The starting design is an antibody Fv against a DUF1573 domain-containing protein from Bacteroidota. Residues are numbered sequentially along each chain.

Target: MKFKSEIHDFGNIRQNVPAEVEFTFKNTGKEPIILQRVQASCGCTTPSYSKDPILPGKTGSVKASYNAAAAGNFNKSITVFSNIGTKVLTIKGNVEKAPESSVPQNSSMIKTN

Starting design: VH: QVQLVQSGAEVKKPGSSVKVSCKASGGTFDYLIISWVRQAPGQGLEWMGWIDFPEGETNYAQKFQGRVIITADESSNTAYMELNSLKSEDTAVYYCAKYTKLSTSETTGSGTPVLDIWGQGTMVTVSS VL: DIVLTQTPLSLPVSLGDQASISCRSSQSLVNFFGDNNLHWYLQKPGQSPKLLIYKASNRLSGVPDRFSGSGSGTDFTLKISRVEAEDLGVYFCSQAGGGFIYTFGAGTKLELK

The two are predicted to dock like this:
Amino acid sequence: MKFKSEIHDFGNIRQNVPAEVEFTFKNTGKEPIILQRVQASCGCTTPSYSKDPILPGKTGSVKASYNAAAAGNFNKSITVFSNIGTKVLTIKGNVEKAPESSVPQNSSMIKTN
Amino acid sequence: QVQLVQSGAEVKKPGSSVKVSCKASGGTFDYLIISWVRQAPGQGLEWMGWIDFPEGETNYAQKFQGRVIITADESSNTAYMELNSLKSEDTAVYYCAKYTKLSTSETTGSGTPVLDIWGQGTMVTVSS
Amino acid sequence: DIVLTQTPLSLPVSLGDQASISCRSSQSLVNFFGDNNLHWYLQKPGQSPKLLIYKASNRLSGVPDRFSGSGSGTDFTLKISRVEAEDLGVYFCSQAGGGFIYTFGAGTKLELK
């Protein structure tokens, strides 16, 4: 299976806003590709994949959503298991810490009761 | 199968701290993300934060930032929630709950995480 | 943060009645995967919340088919076709967004007239 890119760099992203990517691949072989399992290196990454067989010449995809909860640099792997072998995809970037709330907070913002 | 068992009820004085434990058992885990949710008497559910094993990554609700500390002991699959500077309004039942990724599509192999397994709850009473 | 507004807050019924509970979100709950990220819980007196419906319309295994969820985007409904005594309690809608930040509606108490 031939991915257009195996690494995605989100650059700088906002904390607690999901960072989302789709990795597409082409079946360059002569047999159907069946994605069996997709495993993220942490619970913070939610993968999704094409369950239907990917016929020769057709494209499949692996999607990923990173929860962006932890501030700072990240580098996470997504392992794709298939009938034709294993592929490792990478997401990376830097989560910028969310600013202090600048809008009225909770019910205490009422202040007058 | 999978169970979350919490520590017992506690009575605390204002200004003190409480630490509640939550042990996950009865399965093997690809992911173990434990969330803490509280419920004051007669009130709704209020999310406090979570921890991701084994990396120890945490996220806290803004309301509790600075007062709550969530930690984990990966070797025993136990999460802990410590709430500091207790006030009477912190009197509540404290639940731990496990995030699980549930799929909805036969053509898609993963799902969005949801809290599906809950501990029995731990009553924390804060009174003078 | 996303706000979930439930109506009604109290729903008196007779056994055998239909019941309908609404949950409205301040933002669309459609995620990157196309799921409506809205979940329903029942909490019976003295018990932990229990998941009934996930992603708007999917019943968890073991949940009776008299429970059905519907809706998309910002407007969601939980229906009980024939209320039984075991269905009494408080119903919460909920969602988890980026950062896996979880929020709950205020609850709807389903109670006997």
């Amino acid at each position: 299976m031939k991915f257009k890119s195996e690494i995605h760099d989100f650059g700088n992203i906002r904390q607690n806003v999901p960072a989302e990517v789709e990795f597409t691949f082409k079946n360059t072989g002569k047999e159907p590709i069946i994605l069996q399992r997709v495993q993220a290196s942490c619970g913070c990454t939610t993968p999704s994949y094409s369950k239907d067989p990917i016929l020769p010449g057709k494209t499949g995809s692996v999607k990923a959503s990173y929860n962006a909860a932890a501030a700072g640099n990240f580098n996470k792997s997504i392992t794709v298991f298939s009938n034709i072998g294993t592929k490792v995809l990478t997401i990376k970037g830097n989560v910028e810490k969310a600013p202090e709330s600048s809008v009225p907070q909770n019910s205490s913002m009422i202040k007058t009761n | 199968q999978v169970q979350l068992v919490q520590s017992g009820a506690e009575v605390k004085k204002p200004g003190s701290s409480v630490k509640v434990s939550c042990k996950a058992s009865g399965g093997t885990f690809d992911y173990l993300i434990i969330s803490w949710v509280r419920q004051a008497p007669g009130q709704g559910l209020e999310w406090m934060g979570w921890i991701d094993f084994p990396e120890g990554e945490t996220n806290y609700a803004q309301k509790f930032q600075g007062r709550v500390i969530i930690t984990a002991d990966e070797s025993s699959n136990t999460a802990y929630m410590e709430l500091n500077s207790l006030k009477s309004e912190d009197t509540a039942v404290y639940y731990c709950a496990k995030y699980t990724k549930l799929s909805t599509s036969e053509t898609t192999g993963s799902g969005t995480p949801v809290l599906d397994i809950w501990g029995q709850g731990t009553m924390v009473t804060v009174s003078s | 943060d996303i706000v979930l507004t439930q109506t009604p807050l109290s729903l008196p019924v007779s056994l055998g009645d239909q019941a309908s509970i609404s949950c409205r979100s301040s933002q669309s709950l459609v995620n990157f995967f196309g799921d409506n990220n809205l979940h329903w819980y029942l909490q019976k007196p003295g018990q932990s919340p229990k998941l009934l419906i996930y992603k708007a319309s999917n019943r968890l295994s073991g949940v009776p088919d008299r429970f059905s969820g519907s809706g998309s985007g910002t407007d969601f409904t939980l229906k009980i076709s024939r209320v039984e005594a075991e269905d009494l309690g408080v119903y919460f809608c909920s969602q988890a967004g980026g950062g896996f930040i979880y929020t709950f509606g205020a609850g709807t108490k389903l109670e006997l007239k």

Structures and effects on binding are all computed, judged from a model's assessment of the interface rather than measured.

Heavy-chain Y31 and I33 rest against the target loop around G43, while heavy-chain E55 and E57 form salt bridges with target K76. Heavy-chain CDR-H3 runs along target T45 to D52, mostly hydrogen-bonding to backbone. Light-chain F32 and F33 cover the strands around target K63, and light-chain CDR-L3 meets target N16 and N67.

## Step 1: Heavy-chain 52 and 109

What does heavy-chain D52->E + G109->V do?

Result: The variant is predicted to bind more tightly and becomes the working design.

Heavy-chain D52, in CDR-H2, only grazed the target, whereas the longer glutamate reaches the G43 backbone with a hydrogen bond. Heavy-chain V109 keeps the glycine's backbone pairing with target Y49, adds a bond to S48 and packs against Y49 and K51. Heavy-chain D30 also gains a bond to target Q39. Either substitution could account for the improvement.

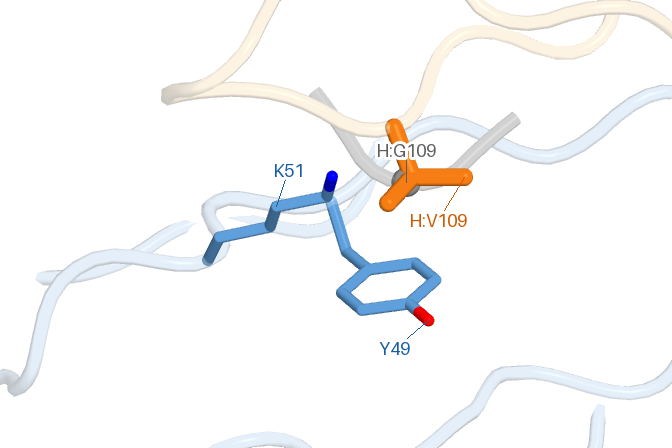
Heavy-chain G109->V beside target Y49 and K51, with the old side chain gray, the new one orange and target residues blue. The close-ups each come from a single predicted structure, whose polar contacts are dashed; only those that persist from model to model count as bonds in the text.

## Step 2: Heavy-chain 52, light-chain 33

How does heavy-chain E52->L + light-chain F33->V fare?

Result: Predicted binding is much weaker.

The model finds no reliable placement, so the new contacts are unknown. Leucine's side chain cannot make the glutamate's hydrogen bond to target G43, and valine probably covers less of target T46, S48, K63 and S65 than the ring did.

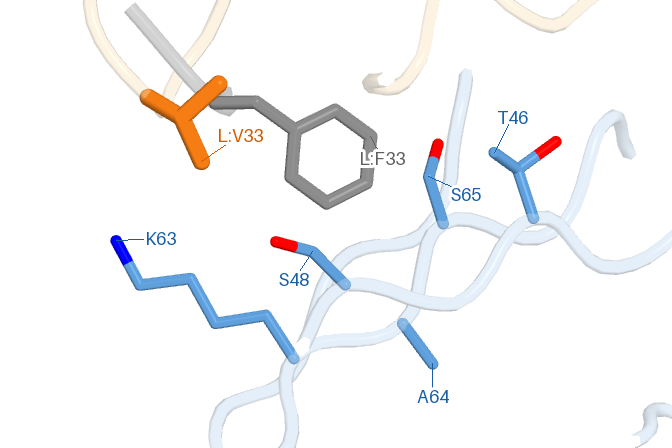
Light-chain F33->V, laid onto the earlier pose, with target T46, S48, K63, A64 and S65.

## Step 3: Heavy-chain 109 and 110

What follows from heavy-chain V109->L + S110->D?

Result: This is expected to be a weaker binder.

The valine's bonds and packing along target S48, Y49 and K51 vanish, with leucine holding no lasting contact. Aspartate, like the serine, only brushes the target. The binder shifts, and heavy-chain D30 and T107 lose their bonds to target Q39 and K51. Valine's β-branched shape may suit this strand-like pairing better than leucine's.

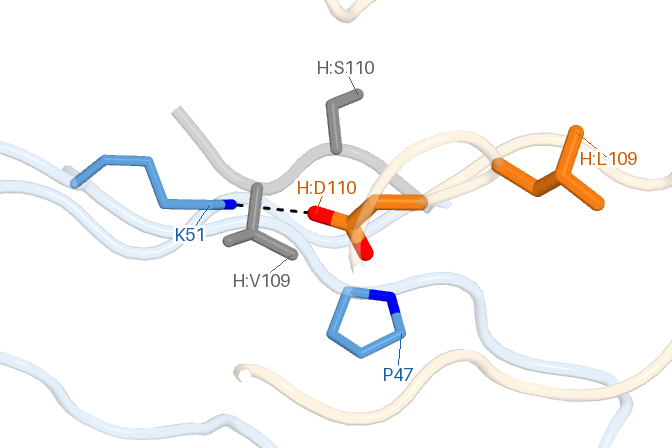
Heavy-chain V109->L + S110->D near target P47 and K51, with the old binder laid onto the new pose.

## Step 4: Light-chain 98 and 99

What happens with light-chain G98->L + G99->L?

Result: The variant is predicted to bind more weakly.

Light-chain G98 hardly touched the target; its replacement packs against target T46 and S65. Light-chain L99 meets target N16, P18 and N67 but loses the backbone pairing with N67. The binder moves, gaining some heavy-chain packing while losing contacts that include the bonds to target Q39 and N16. Added bulk seems a poor trade for these bonds.

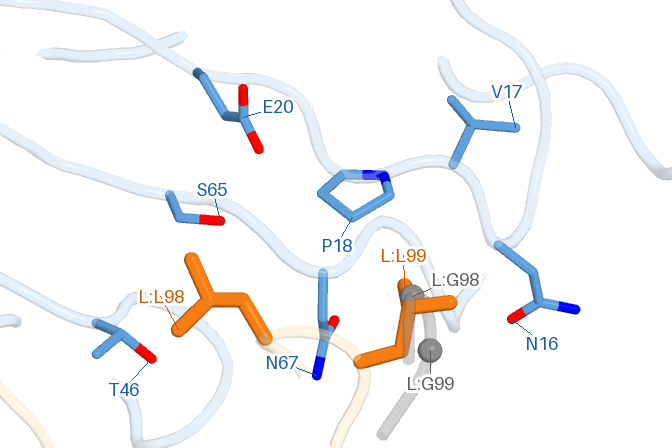
Light-chain G98->L + G99->L among target N16, P18, T46, S65 and N67.

## Step 5: Light-chain 33 and 100

What is the effect of light-chain F33->H + F100->Q?

Result: A much weaker binder is expected.

No trustworthy pose emerges. Light-chain F33 lay across target T46, S48, K63 and S65, and light-chain F100 against target C44 and N67. Both replacements are more polar and would likely be harder to bury there.

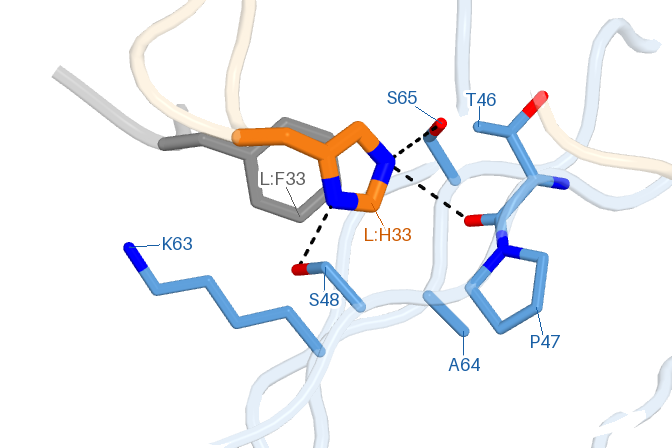
Light-chain F33->H with target T46, P47, S48, K63, A64 and S65.

## Step 6: Heavy-chain 31, light-chain 99

Where does heavy-chain Y31->N + light-chain G99->A lead?

Result: Predicted binding is weaker.

The tyrosine packed against target C42 and G43, but the smaller asparagine only skims that loop. Alanine touches target N16 and P18 yet, like leucine, gives up the N67 backbone pairing, which may depend on glycine's flexibility. Heavy-chain positions 52 to 54 gain contacts with target C42 and G43, while heavy-chain D30 loses its bond to target Q39.

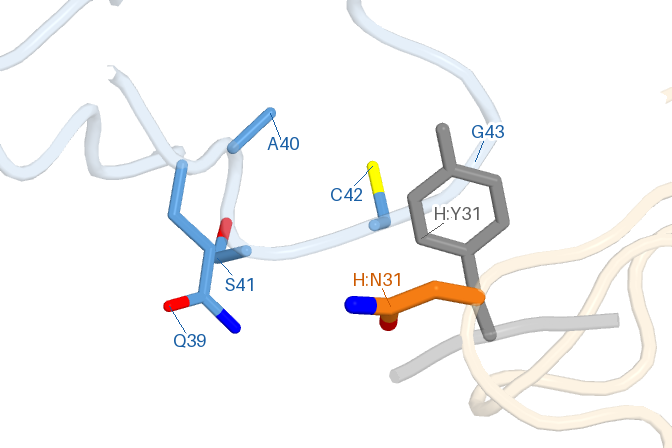
Heavy-chain Y31->N beside target Q39 through G43.

## Step 7: Heavy-chain 33 and 112

What comes of heavy-chain I33->S + T112->H?

Result: The variant is predicted to bind far more weakly.

It cannot be positioned with confidence. Heavy-chain I33 packed against target G43, and serine offers little nonpolar surface in its place. Heavy-chain T112 barely reached target T46, but a larger histidine might crowd the interface.

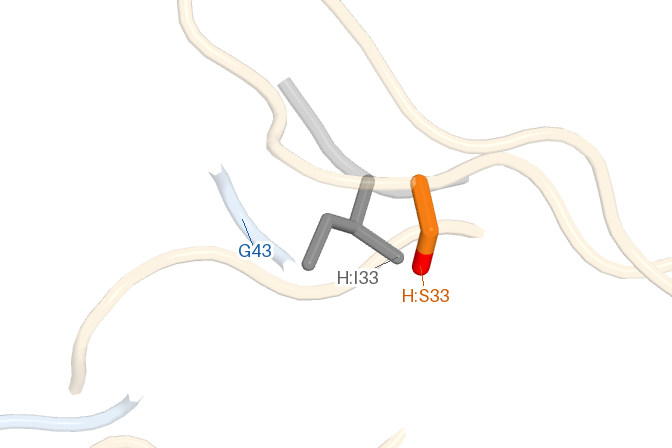
Heavy-chain I33->S next to target G43.

## Step 8: Light-chain 33 and 101

How does the model judge light-chain F33->W + I101->L?

Result: It expects a far weaker binder.

Again the pose is uncertain. Tryptophan is aromatic but may be too large for the phenylalanine's site between target T46 and K63. Leucine changes the branching of the side chain that met target N16. Neither effect is isolated.

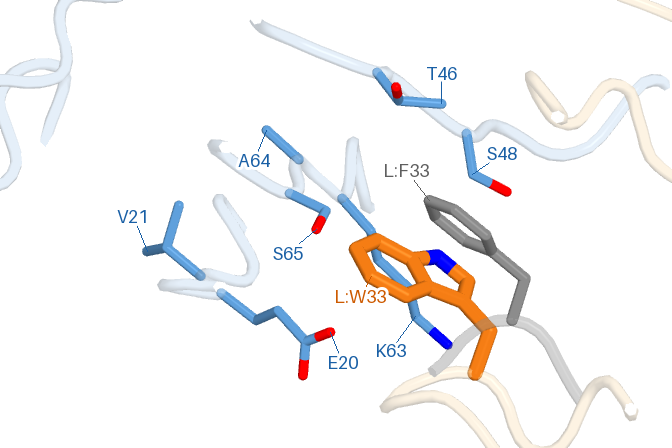
Light-chain F33->W with target E20, V21, T46, S48 and K63 through S65.

## Step 9: Heavy-chain 107 and 111

What happens with heavy-chain T107->G + G111->E?

Result: Predicted binding is stronger, and this becomes the working design.

Heavy-chain G107 keeps the backbone pairing with target K51, though the threonine's packing on D52 goes. Heavy-chain G111 scarcely touched the target; E111 packs against target P47 and pairs with its backbone, so the gain may owe more to loop shape than to charge.

Heavy-chain S110 now bonds to target S48, and heavy-chain K101 packs against target G43. Light-chain F33 trades target S65 for A64. The bond from heavy-chain D30 to target Q39 disappears, suggesting it is dispensable.

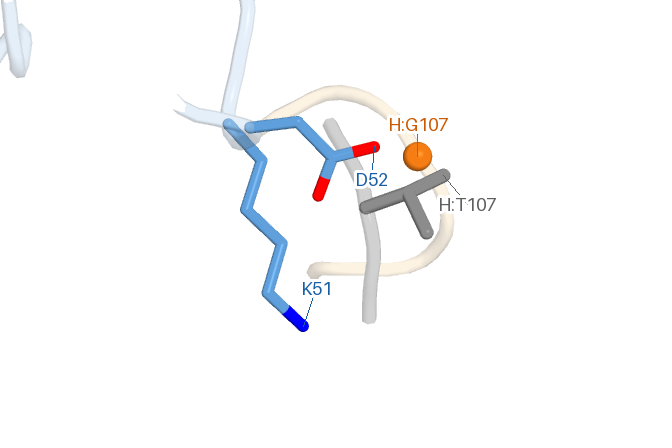
Heavy-chain T107->G beside target K51 and D52.

## Step 10: Heavy-chain 31 and 105

What does heavy-chain Y31->N + S105->G do?

Result: The variant is expected to be a weaker binder.

Asparagine again fails to replace the tyrosine's packing on target C42 and G43. Heavy-chain S105 held target K51 through hydrogen bonds and packing, whereas glycine keeps no steady contact. Both losses plausibly contribute.

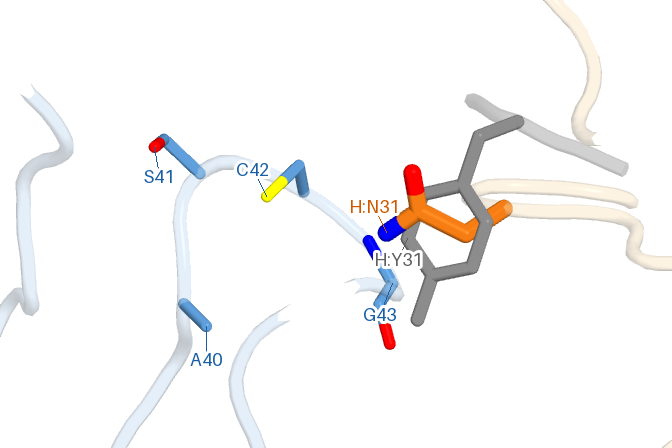
Heavy-chain Y31->N near target A40 through G43.

## Step 11: Heavy-chain 31 and 52

How does heavy-chain Y31->N + E52->D fare?

Result: It is predicted to bind much more weakly.

Asparagine merely grazes target S41, leaving the tyrosine's packing unreplaced. Aspartate keeps the glutamate's charge but loses the bond to target G43, apparently for lack of reach. Both substitutions loosen the hold on the same loop, which may explain the large drop.

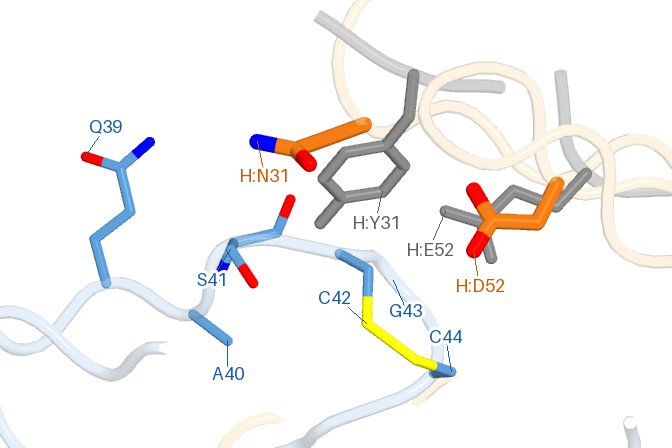
Heavy-chain Y31->N + E52->D along target Q39 through C44.

## Step 12: Heavy-chain 110, light-chain 98

What follows from heavy-chain S110->L + light-chain G98->L?

Result: Predicted binding is far weaker.

Heavy-chain L110 loses the serine's bond to target S48 and finds no stable substitute. Light-chain L98 packs against target P18, T46 and S65, which glycine left largely untouched. The pose moves, and heavy-chain G107 and V109 lose their backbone bonds to target K51, Y49 and S48. Either leucine could be displacing CDR-H3.

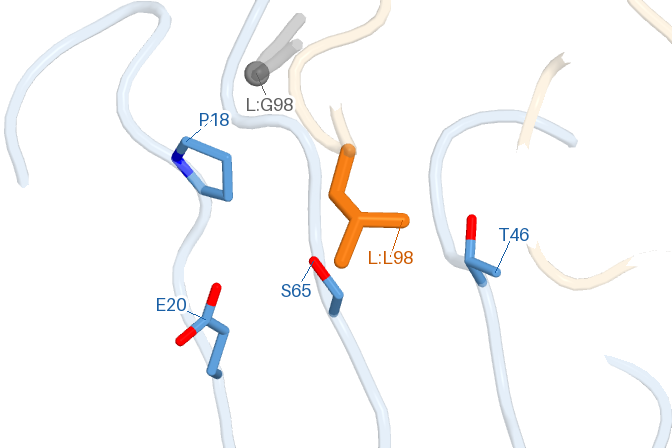
Light-chain G98->L with target P18, E20, T46 and S65, the old binder laid onto the new pose.

## Step 13: Heavy-chain 105 and 109

What is the effect of heavy-chain S105->A + V109->I?

Result: A weaker binder is expected.

Isoleucine, also β-branched, retains the valine's contacts. Alanine keeps the backbone bond and packing with target K51 but loses the serine's side-chain bond. That loss may matter, though the pose also shifts and heavy-chain D30 regains its bond to target Q39.

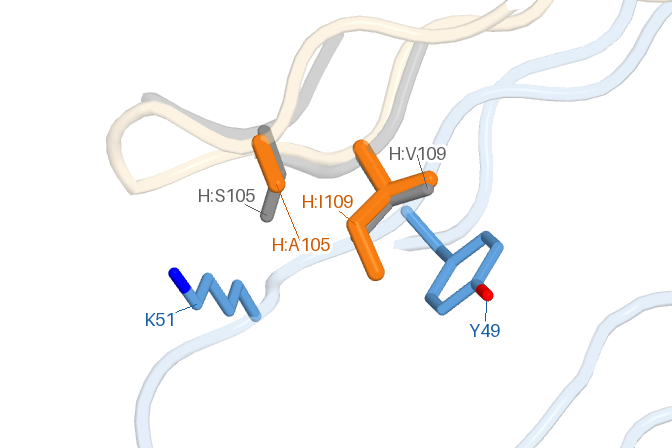
Heavy-chain S105->A + V109->I beside target Y49 and K51.

## Step 14: Heavy-chain 30 and 109

What comes of heavy-chain D30->V + V109->I?

Result: The variant is predicted to bind far more weakly.

Heavy-chain position 30 only brushes target Q39, before and after. Isoleucine keeps the contacts with target Y49 and K51 but here loses the bond to S48, and heavy-chain K101 stops packing against target G43. These modest changes do not explain so large a decline.

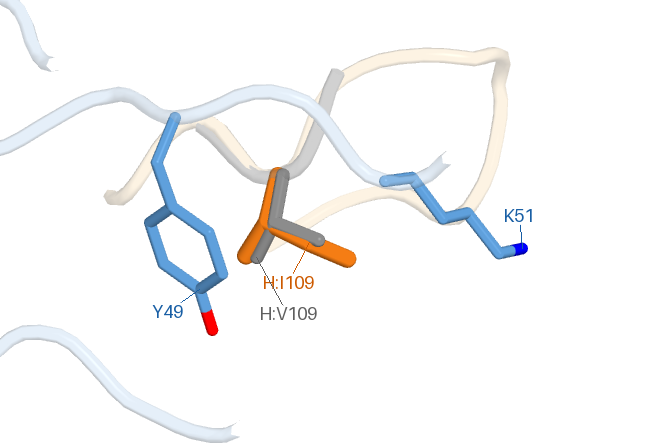
Heavy-chain V109->I against target Y49 and K51.

## The resulting design

The best design comes from step 9 and carries heavy-chain D52->E + T107->G + G109->V + G111->E. It is predicted to bind much more tightly than the start, with moderate confidence in the modelled interface.

Final design: VH: QVQLVQSGAEVKKPGSSVKVSCKASGGTFDYLIISWVRQAPGQGLEWMGWIEFPEGETNYAQKFQGRVIITADESSNTAYMELNSLKSEDTAVYYCAKYTKLSTSEGTVSETPVLDIWGQGTMVTVSS VL: DIVLTQTPLSLPVSLGDQASISCRSSQSLVNFFGDNNLHWYLQKPGQSPKLLIYKASNRLSGVPDRFSGSGSGTDFTLKISRVEAEDLGVYFCSQAGGGFIYTFGAGTKLELK

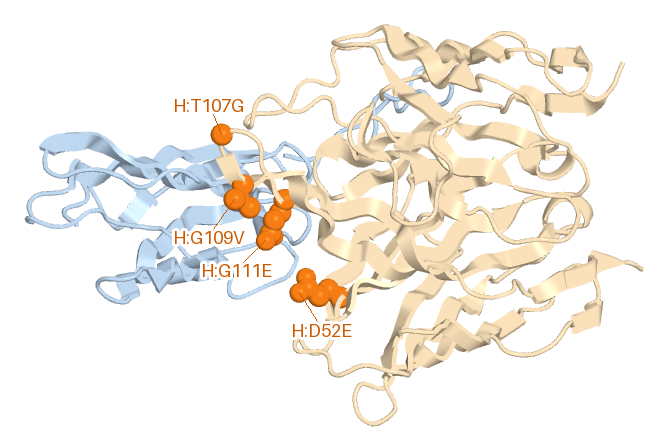
The whole final complex, with the target pale blue, the binder pale orange and side chains that differ from the start as orange spheres.

## What this target wants

Substitutions came in pairs, so preferences at single positions are inferences.

Along target P47 to K51, the predictions favor backbone pairing with heavy-chain G107, V109 and E111, supported by small hydroxyl side chains at heavy-chain 105 and 110. Around target G43, they favor an aromatic ring at heavy-chain 31, a nonpolar side chain at 33 and glutamate's reach at 52. On the light chain, they favor keeping phenylalanine at 33 and 100, and glycine at 98 and 99. The salt bridges from heavy-chain E55 and E57 to target K76, and the packing of heavy-chain W50 and light-chain F32, persist but are untested.

The predictions argue against shortening the side chains around target G43, replacing light-chain F33 with valine, histidine or tryptophan, and adding bulk at heavy-chain 109 and 110 or light-chain 98 and 99, where extra size often comes with lost backbone hydrogen bonds.